Engineer: A tyrosine sits on one of the target's strands, with arginines nearby. What protein is this, and what faces it?

Target sequence: MALRTSTGIRGFVVSDPLLTHTLQRARLYFRFGQERPGSPAAEREYDYGDMVLFGSAAESAYEHLRKGDRFTAEGRVRTDETGRSQFIAGSIGVNGQNHHIRVLHSPAAARDAASADPPSAPERLASSATRE

Starting binder: DDDLEEEMFEFIDDLREEAKKYAGKNKEKLIKRLLKRFMKRMKKFERKLLREAKEEGMSDEEMMEYFDGFFSSAMARFMEIIMMVESKKQ

The predicted pose of the binder on its target:
Amino acid sequence: MALRTSTGIRGFVVSDPLLTHTLQRARLYFRFGQERPGSPAAEREYDYGDMVLFGSAAESAYEHLRKGDRFTAEGRVRTDETGRSQFIAGSIGVNGQNHHIRVLHSPAAARDAASADPPSAPERLASSATRE
Amino acid sequence: DDDLEEEMFEFIDDLREEAKKYAGKNKEKLIKRLLKRFMKRMKKFERKLLREAKEEGMSDEEMMEYFDGFFSSAMARFMEIIMMVESKKQ
Repeated sequence: MALRTSTGIRGFVVSDPLLTHTLQRARLYFRFGQERPGSPAAEREYDYGDMVLFGSAAESAYEHLRKGDRFTAEGRVRTDETGRSQFIAGSIGVNGQNHHIRVLHSPAAARDAASADPPSAPERLASSATRE
Repeated sequence: DDDLEEEMFEFIDDLREEAKKYAGKNKEKLIKRLLKRFMKRMKKFERKLLREAKEEGMSDEEMMEYFDGFFSSAMARFMEIIMMVESKKQ
């Protein structure tokens, strides 16, 4: 019984995100940057890396992330054969500290929550007792 | 396996040469054309990768990891070209 944790990362989007659908899987890729610790403001230095997301996370991120946005992501770091760092994110969101953000609830989630209206039976007592 | 990666690199090199040839002119049109070529070629790679993975007896997990690596590498290299085009001045 332990909290599940993952690695967090922050940065800003440097390239227009690219979304592909190959072999039945959405894949989102973009370059991101991070300010190098200790670099002076007048000569700000940056480190760059690759951000990769897959599946529904990729599709969701494509809808709300744009070049220039600051983000927070959670996932894991992978170093490729060339020594470049890649971050494989399980989720990502716009970092609201620097922007005015308006949250829109997902229409699909709203429809799912409503269950297209209960049939003629309560969802908790519907013909299936295994409803979660 | 190695042959498909070489084929991908050769294709990316072709895109890079096209980008260099037309860099500094009508960036928006060039990027759209490069993207169209890239996406079309990735569809062609889909069938080859699936066939190769089945011939080598890869598990579903091994296949997904291989596909993700292959396409992520292709996307990274393509993005370098796009960023090069965007950075050119005229």

Analyst: It is a single-stranded DNA-binding protein from an unclassified Microbacterium, possibly just one domain. The tyrosine is Tyr29, and the site also includes Leu18, Leu23, Arg25, Arg27, Arg31 and Arg84. A 90-residue minibinder meets it mainly through its second and third helices. Every structure and binding effect we discuss is computed, not measured.

Engineer: Rate Phe38→Met in the binder's second helix: is it predicted to help, hurt, or be neutral?

Analyst: Neutral. Phe38 only grazes the target's Leu18 and Thr20, and methionine makes no lasting contact. Other contacts shuffle, but this ring seems to contribute little. The starting design remains the running best.

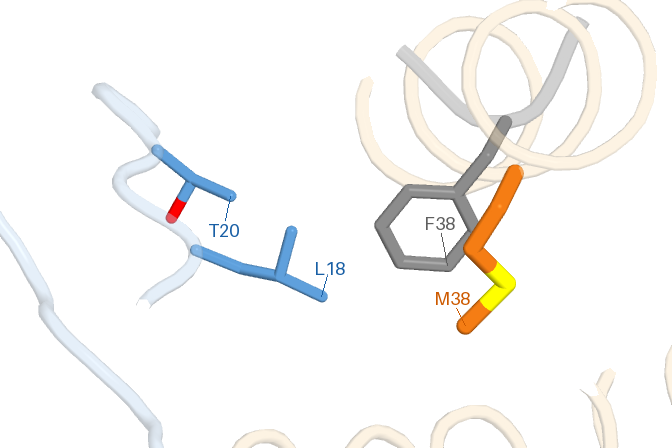
Phe38→Met near the target's Leu18 and Thr20, with the old side chain gray, the new one orange and target residues blue. Throughout, dashed lines are the polar contacts of just the one model drawn; the text counts only contacts that most of the models share.

Engineer: Give me a call on Met64→Glu in the third helix: keep, cut, or indifferent?

Analyst: Indifferent; predicted binding is flat. Methionine lies against the target's Arg25, and glutamate holds that contact while adding a salt bridge. The cost of taking a charge out of water may cancel the gain. Met64 stays.

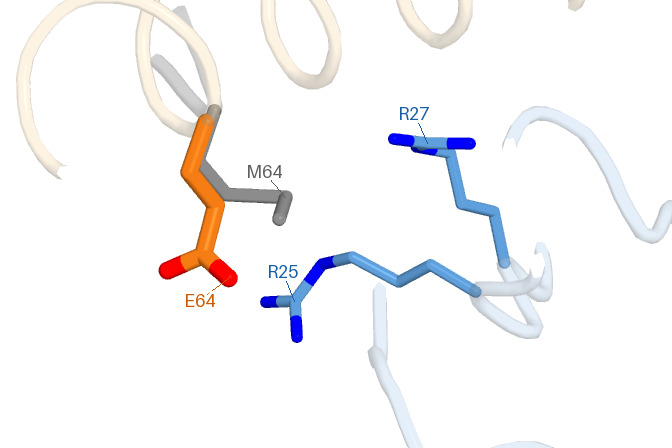
Met64→Glu with the target's Arg25 and Arg27.

Engineer: What's the predicted binding outcome of Asp68→Trp/Met75→Arg?

Analyst: A large reduction, with no reliable placement of the binder. In the running best, Asp68 forms salt bridges with the target's Arg25 and Arg27 and touches Phe54, while Met75 spreads across Leu18, Thr20, Arg27, Leu28 and Tyr29. The pair removes an acid and puts a positive charge on a largely nonpolar patch beside an arginine. Either could be responsible, and neither is kept.

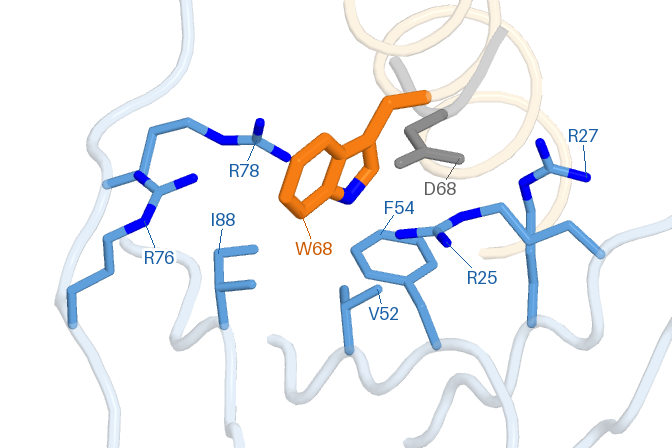
Asp68→Trp laid onto the earlier design's pose, near the target's Arg25, Arg27 and Phe54.

Engineer: Does Phe67→Tyr/Asp68→Asn help, hurt, or do nothing in the prediction?

Analyst: It hurts badly, leaving the docking uncertain. Tyrosine adds a polar hydroxyl to the ring that rests on the target's Leu23. Asparagine has aspartate's size but no charge for Arg25 and Arg27. Both discarded pairs lose that acid, which suggests it matters, though neither isolates it.

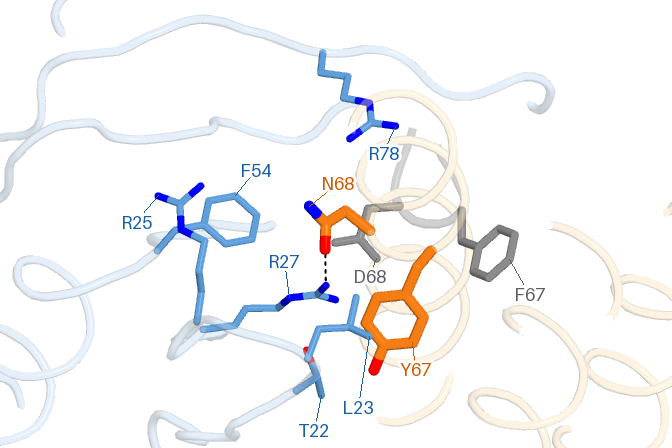
Phe67→Tyr/Asp68→Asn with the target's Leu23, Arg25 and Arg27.

Engineer: Keep, cut, or indifferent on Met79→Ala/Met83→Ile, further along that helix?

Analyst: Indifferent; computed binding hardly moves. Alanine still touches the target's Tyr29 but loses Ser15, which isoleucine picks up while staying against Arg31. The binder's Phe38 also takes over from Phe78 at the target's Leu18. These trades may simply balance, and both methionines stay.

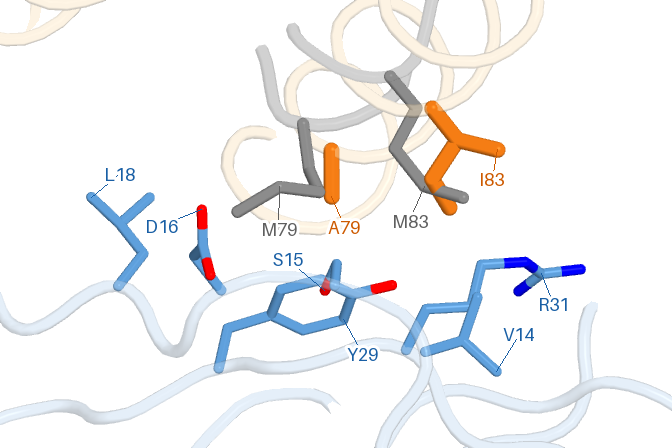
Met79→Ala/Met83→Ile with the target's Ser15, Tyr29 and Arg31.

Engineer: What happens to predicted binding with Met64→Glu/Phe71→Leu?

Analyst: A steep reduction, and no trustworthy complex, so the pair is dropped. Since Glu64 alone is neutral, suspicion falls on the leucine. Phe71 covers the target's Thr22, Leu23 and Arg27, and a smaller, branched side chain probably cannot replace its broad, flat face.

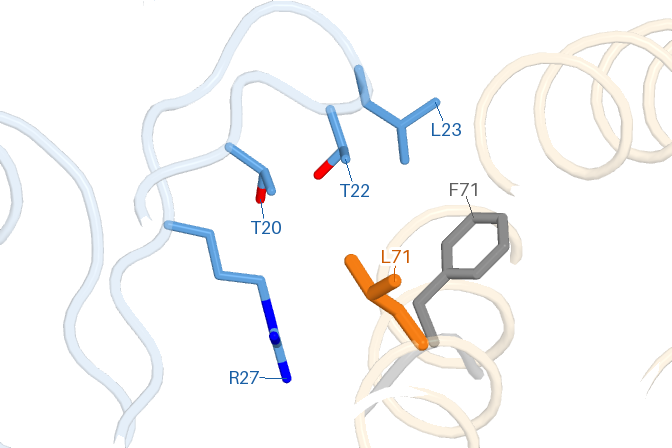
Phe71→Leu with the target's Thr20, Thr22, Leu23 and Arg27.

Engineer: Rate Met64→Trp/Phe67→Gln for predicted binding.

Analyst: It hurts greatly, with no convincing bound arrangement. Tryptophan brings rigid bulk where methionine meets the target's Arg25, and glutamine brings a polar amide where phenylalanine meets Leu23. Crowding or lost hydrophobic contact could each explain it. The running best is unchanged.

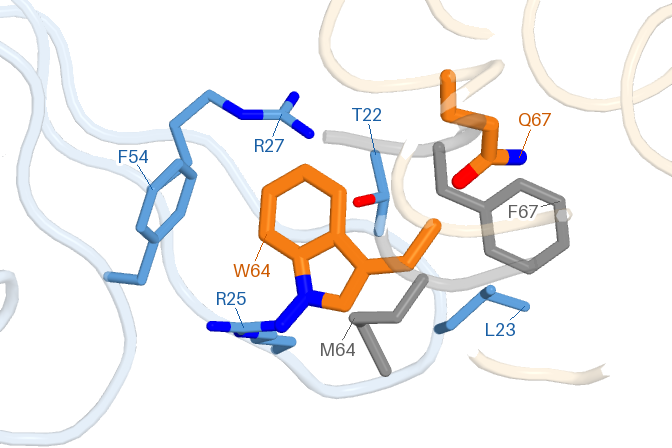
Met64→Trp/Phe67→Gln with the target's Leu23, Arg25 and Arg27.

Engineer: Give me a call on Ala76→Gly.

Analyst: Cut; predicted binding worsens. Alanine's methyl group sits against the target's Tyr29, whereas glycine only brushes Tyr29, Asp50 and Arg84. Next door, the binder's Met75 slips off the target's Thr20 and Arg27. Despite some new contacts elsewhere, this spot appears to need a side chain against the tyrosine.

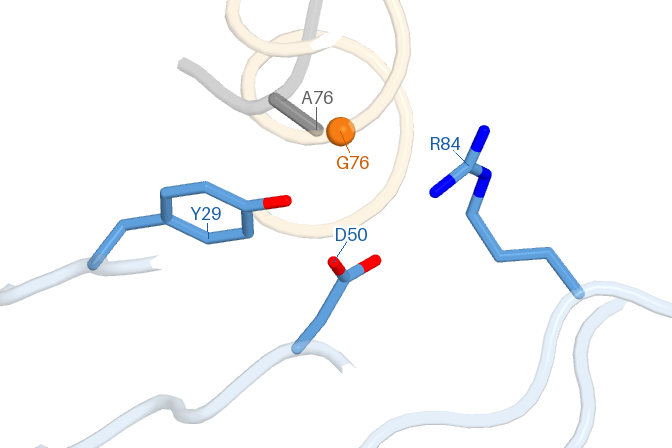
Ala76→Gly with the target's Tyr29, Asp50 and Arg84.

Engineer: What's the modelled outcome of Phe38→Lys/Glu46→Ala, in the second helix?

Analyst: A large reduction, and the binder's position becomes unclear. Glu46 lies along the target's Thr22 and Leu23 and hydrogen-bonds to the Leu23 backbone, which alanine's side chain cannot do. Position 38 tolerates methionine, but lysine adds charge near the target's Leu18, so I cannot blame the alanine alone. Both are dropped.

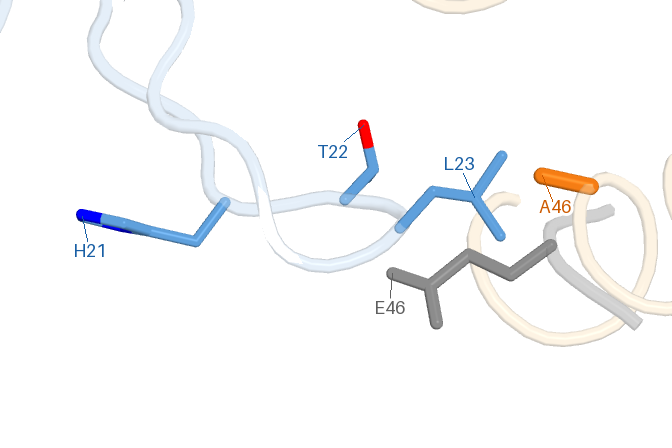
Glu46→Ala laid onto the earlier design's pose, beside the target's His21, Thr22 and Leu23.

Engineer: Is Glu80→Asp, in the third helix, predicted to help, hurt, or be neutral?

Analyst: It helps. Glutamate forms a salt bridge with the target's Arg84, while aspartate bridges both Arg31 and Arg84. The shorter side chain apparently holds the same charge where the two arginines can share it. That seems to outweigh the binder's Arg77 coming close to the like-charged Arg84. This becomes the running best.

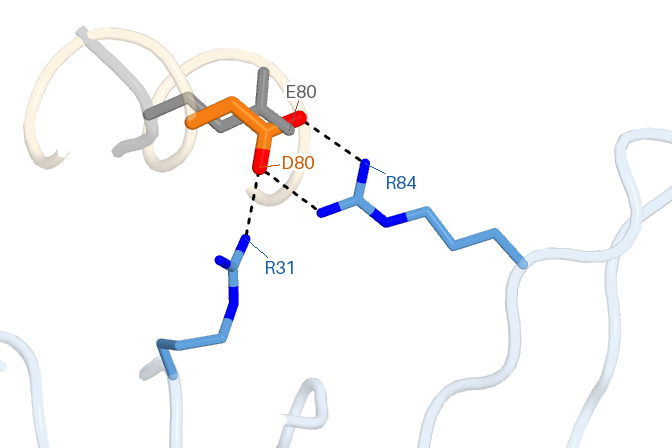
Glu80→Asp with the target's Arg31 and Arg84.

Engineer: Keep, cut, or indifferent on Phe67→Leu?

Analyst: Cut; computed binding worsens. Leucine gives up the ring's contact with the target's Leu23 and only skims Arg27. The binder's Asp68 also lies less snugly against the target's Arg25. Being hydrophobic seems insufficient here, and the ring's reach probably counts.

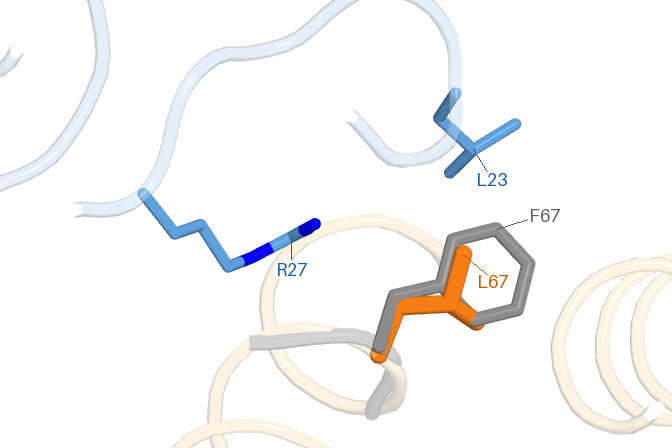
Phe67→Leu with the target's Leu23 and Arg27.

Engineer: What's the predicted outcome of Met39→His, in the second helix?

Analyst: An improvement. Methionine touches the target's Leu18 and Thr20, and histidine touches only Thr20. A partly polar ring may suit a threonine neighbour, but the contacts don't really explain the gain. His39 joins Asp80 in the running best.

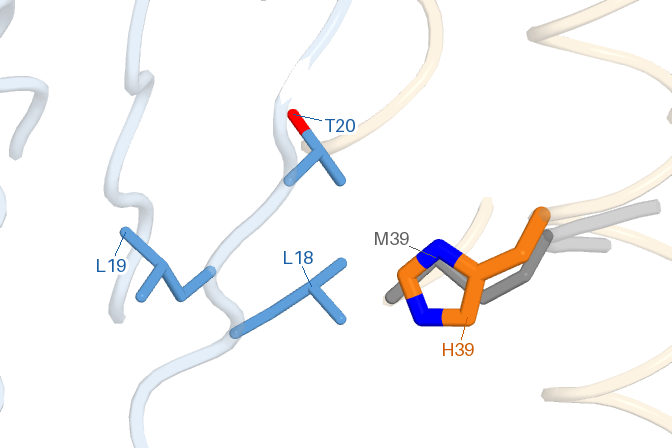
Met39→His with the target's Leu18, Leu19 and Thr20.

Engineer: Rate Phe9→Leu, in the first helix.

Analyst: Neutral, by prediction. Phe9 scarcely reaches the target's loop residue Thr82, and leucine has no consistent partner. The binder's Arg77 loses a salt bridge to the target's own Asp80 and a hydrogen bond to Thr82, but also escapes the repulsion from Arg84, which may even things out. Phe9 stays.

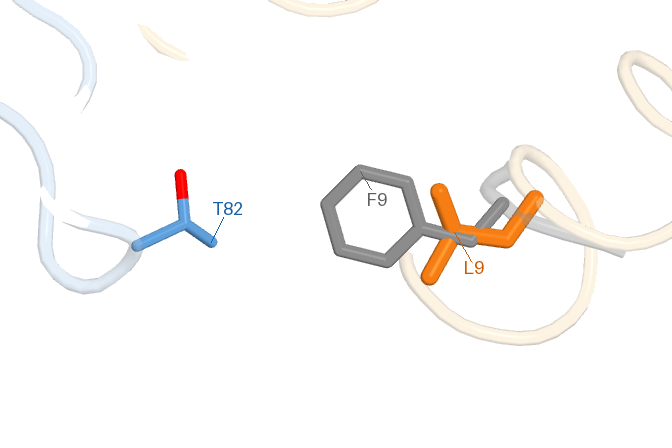
Phe9→Leu near the target's Thr82.

Engineer: Give me a call on Ser72→Val/Ala76→Pro, in the third helix.

Analyst: Keep; predicted binding improves. Serine touches the target's Val52 and hydrogen-bonds to Arg78 and Gln86. Valine gives up those bonds and nestles against all three residues plus Ile88. Proline extends alanine's Tyr29 contact to the target's Asp50, Arg84 and Gln86, and its backbone accepts a hydrogen bond from Arg31.

Proline often disrupts helices, but here a closer fit to the strands may repay that cost. Contacts also shift elsewhere, with the binder's Leu35 reaching the target's Leu18 and Met63 reaching Leu23, while Phe71 leaves Thr22 and Leu23. The credit belongs to the pair, and both enter the running best.

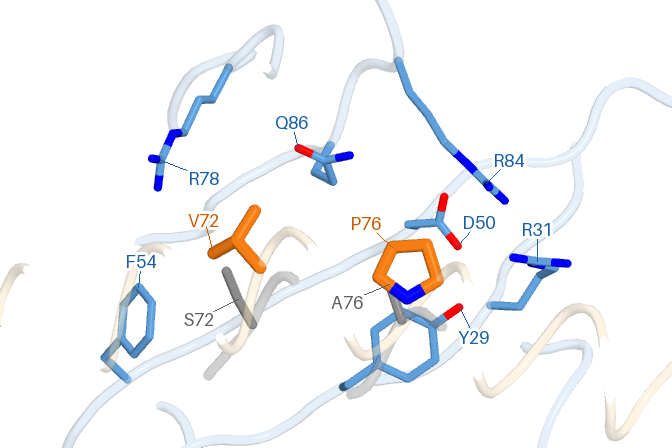
Ser72→Val/Ala76→Pro with the target's Tyr29, Arg31, Asp50, Arg78, Arg84 and Gln86.

Engineer: What's the computed binding outcome of Phe78→Trp in that helix?

Analyst: A reduction, so it is left out. In the running best, the binder's Phe78 has only a glancing contact with the target's Leu18, and tryptophan has no stable one. So small a change at the interface hardly accounts for the loss.

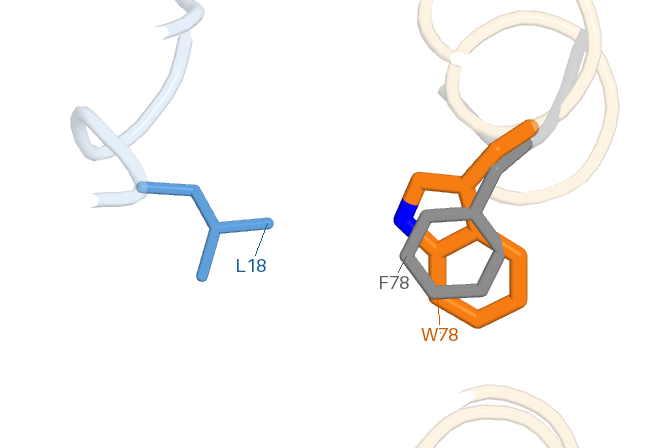
Phe78→Trp near the target's Leu18.

Engineer: Does Pro76→Val help, hurt, or leave predicted binding alone?

Analyst: It hurts. Valine touches the same target residues, Tyr29, Asp50, Arg84 and Gln86, but the backbone hydrogen bond to Arg31 disappears. The binder's Leu35 and Met63 also lose the target's Leu18 and Leu23, though other contacts form. I infer that proline shapes the backbone usefully as well as filling space. Pro76 stays.

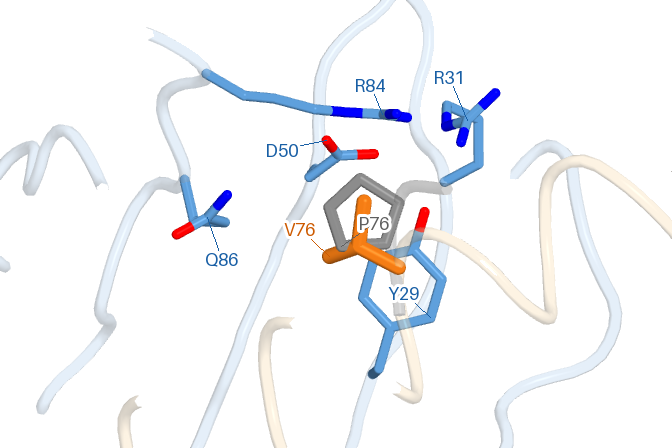
Pro76→Val with the target's Tyr29, Arg31, Asp50, Arg84 and Gln86.

Engineer: Keep, cut, or indifferent on Phe78→Ala?

Analyst: Cut; modelled binding worsens. The faint contact with the target's Leu18 goes, and the binder's Met63 leaves Leu23. Since larger and smaller replacements both do worse, Phe78 may support the binder's own fold, though the target contacts cannot show that.

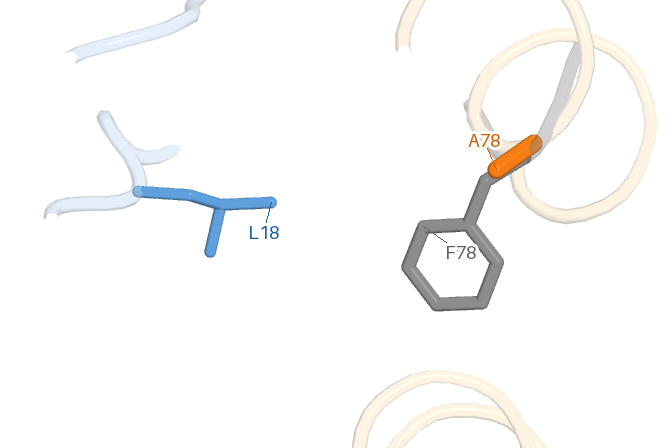
Phe78→Ala near the target's Leu18.

Engineer: Which design comes out best overall?

Analyst: The one carrying Met39→His/Ser72→Val/Ala76→Pro/Glu80→Asp. It is predicted to bind far better than the start, and its interface is modelled with confidence.

Final binder: DDDLEEEMFEFIDDLREEAKKYAGKNKEKLIKRLLKRFHKRMKKFERKLLREAKEEGMSDEEMMEYFDGFFVSAMPRFMDIIMMVESKKQ

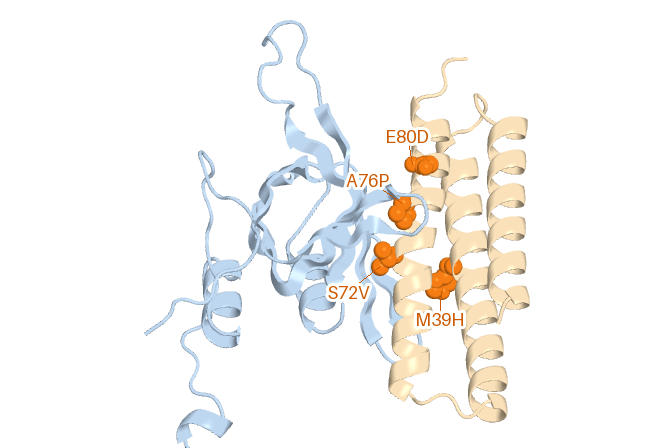
The whole final complex, with the target pale blue, the binder pale orange and side chains that differ from the start as orange spheres.

Engineer: So what does this target want from a binder?

Analyst: The predictions favor a third helix that lays nonpolar side chains across the strands, with acids placed between arginines. The binder's Asp68 pairs with the target's Arg25 and Arg27, and its Asp80 with Arg31 and Arg84. Placement seems to matter, since another salt bridge from position 64 gains nothing.

Between those acids, they favor phenylalanine at 67 against the target's Thr22, Leu23 and Arg27, and at 71 against Arg27, Leu28, Tyr29 and Val52. Met75 covers the target's Leu18 and Tyr29. Compact Val72 and Pro76 do well together, the valine by the target's Val52 and Ile88, the proline by Tyr29 with its backbone bonded to Arg31. In the second helix, Glu46 holds the target's Leu23 backbone. Histidine at 39 and phenylalanine at 78 are also preferred, for reasons the contacts leave open.

They disfavor leucine at 67, glycine or valine at 76, and tryptophan or alanine at 78. Shrinking Phe71, removing Asp68 or Glu46, and charging position 75 also look risky, although that evidence comes only from paired mutations.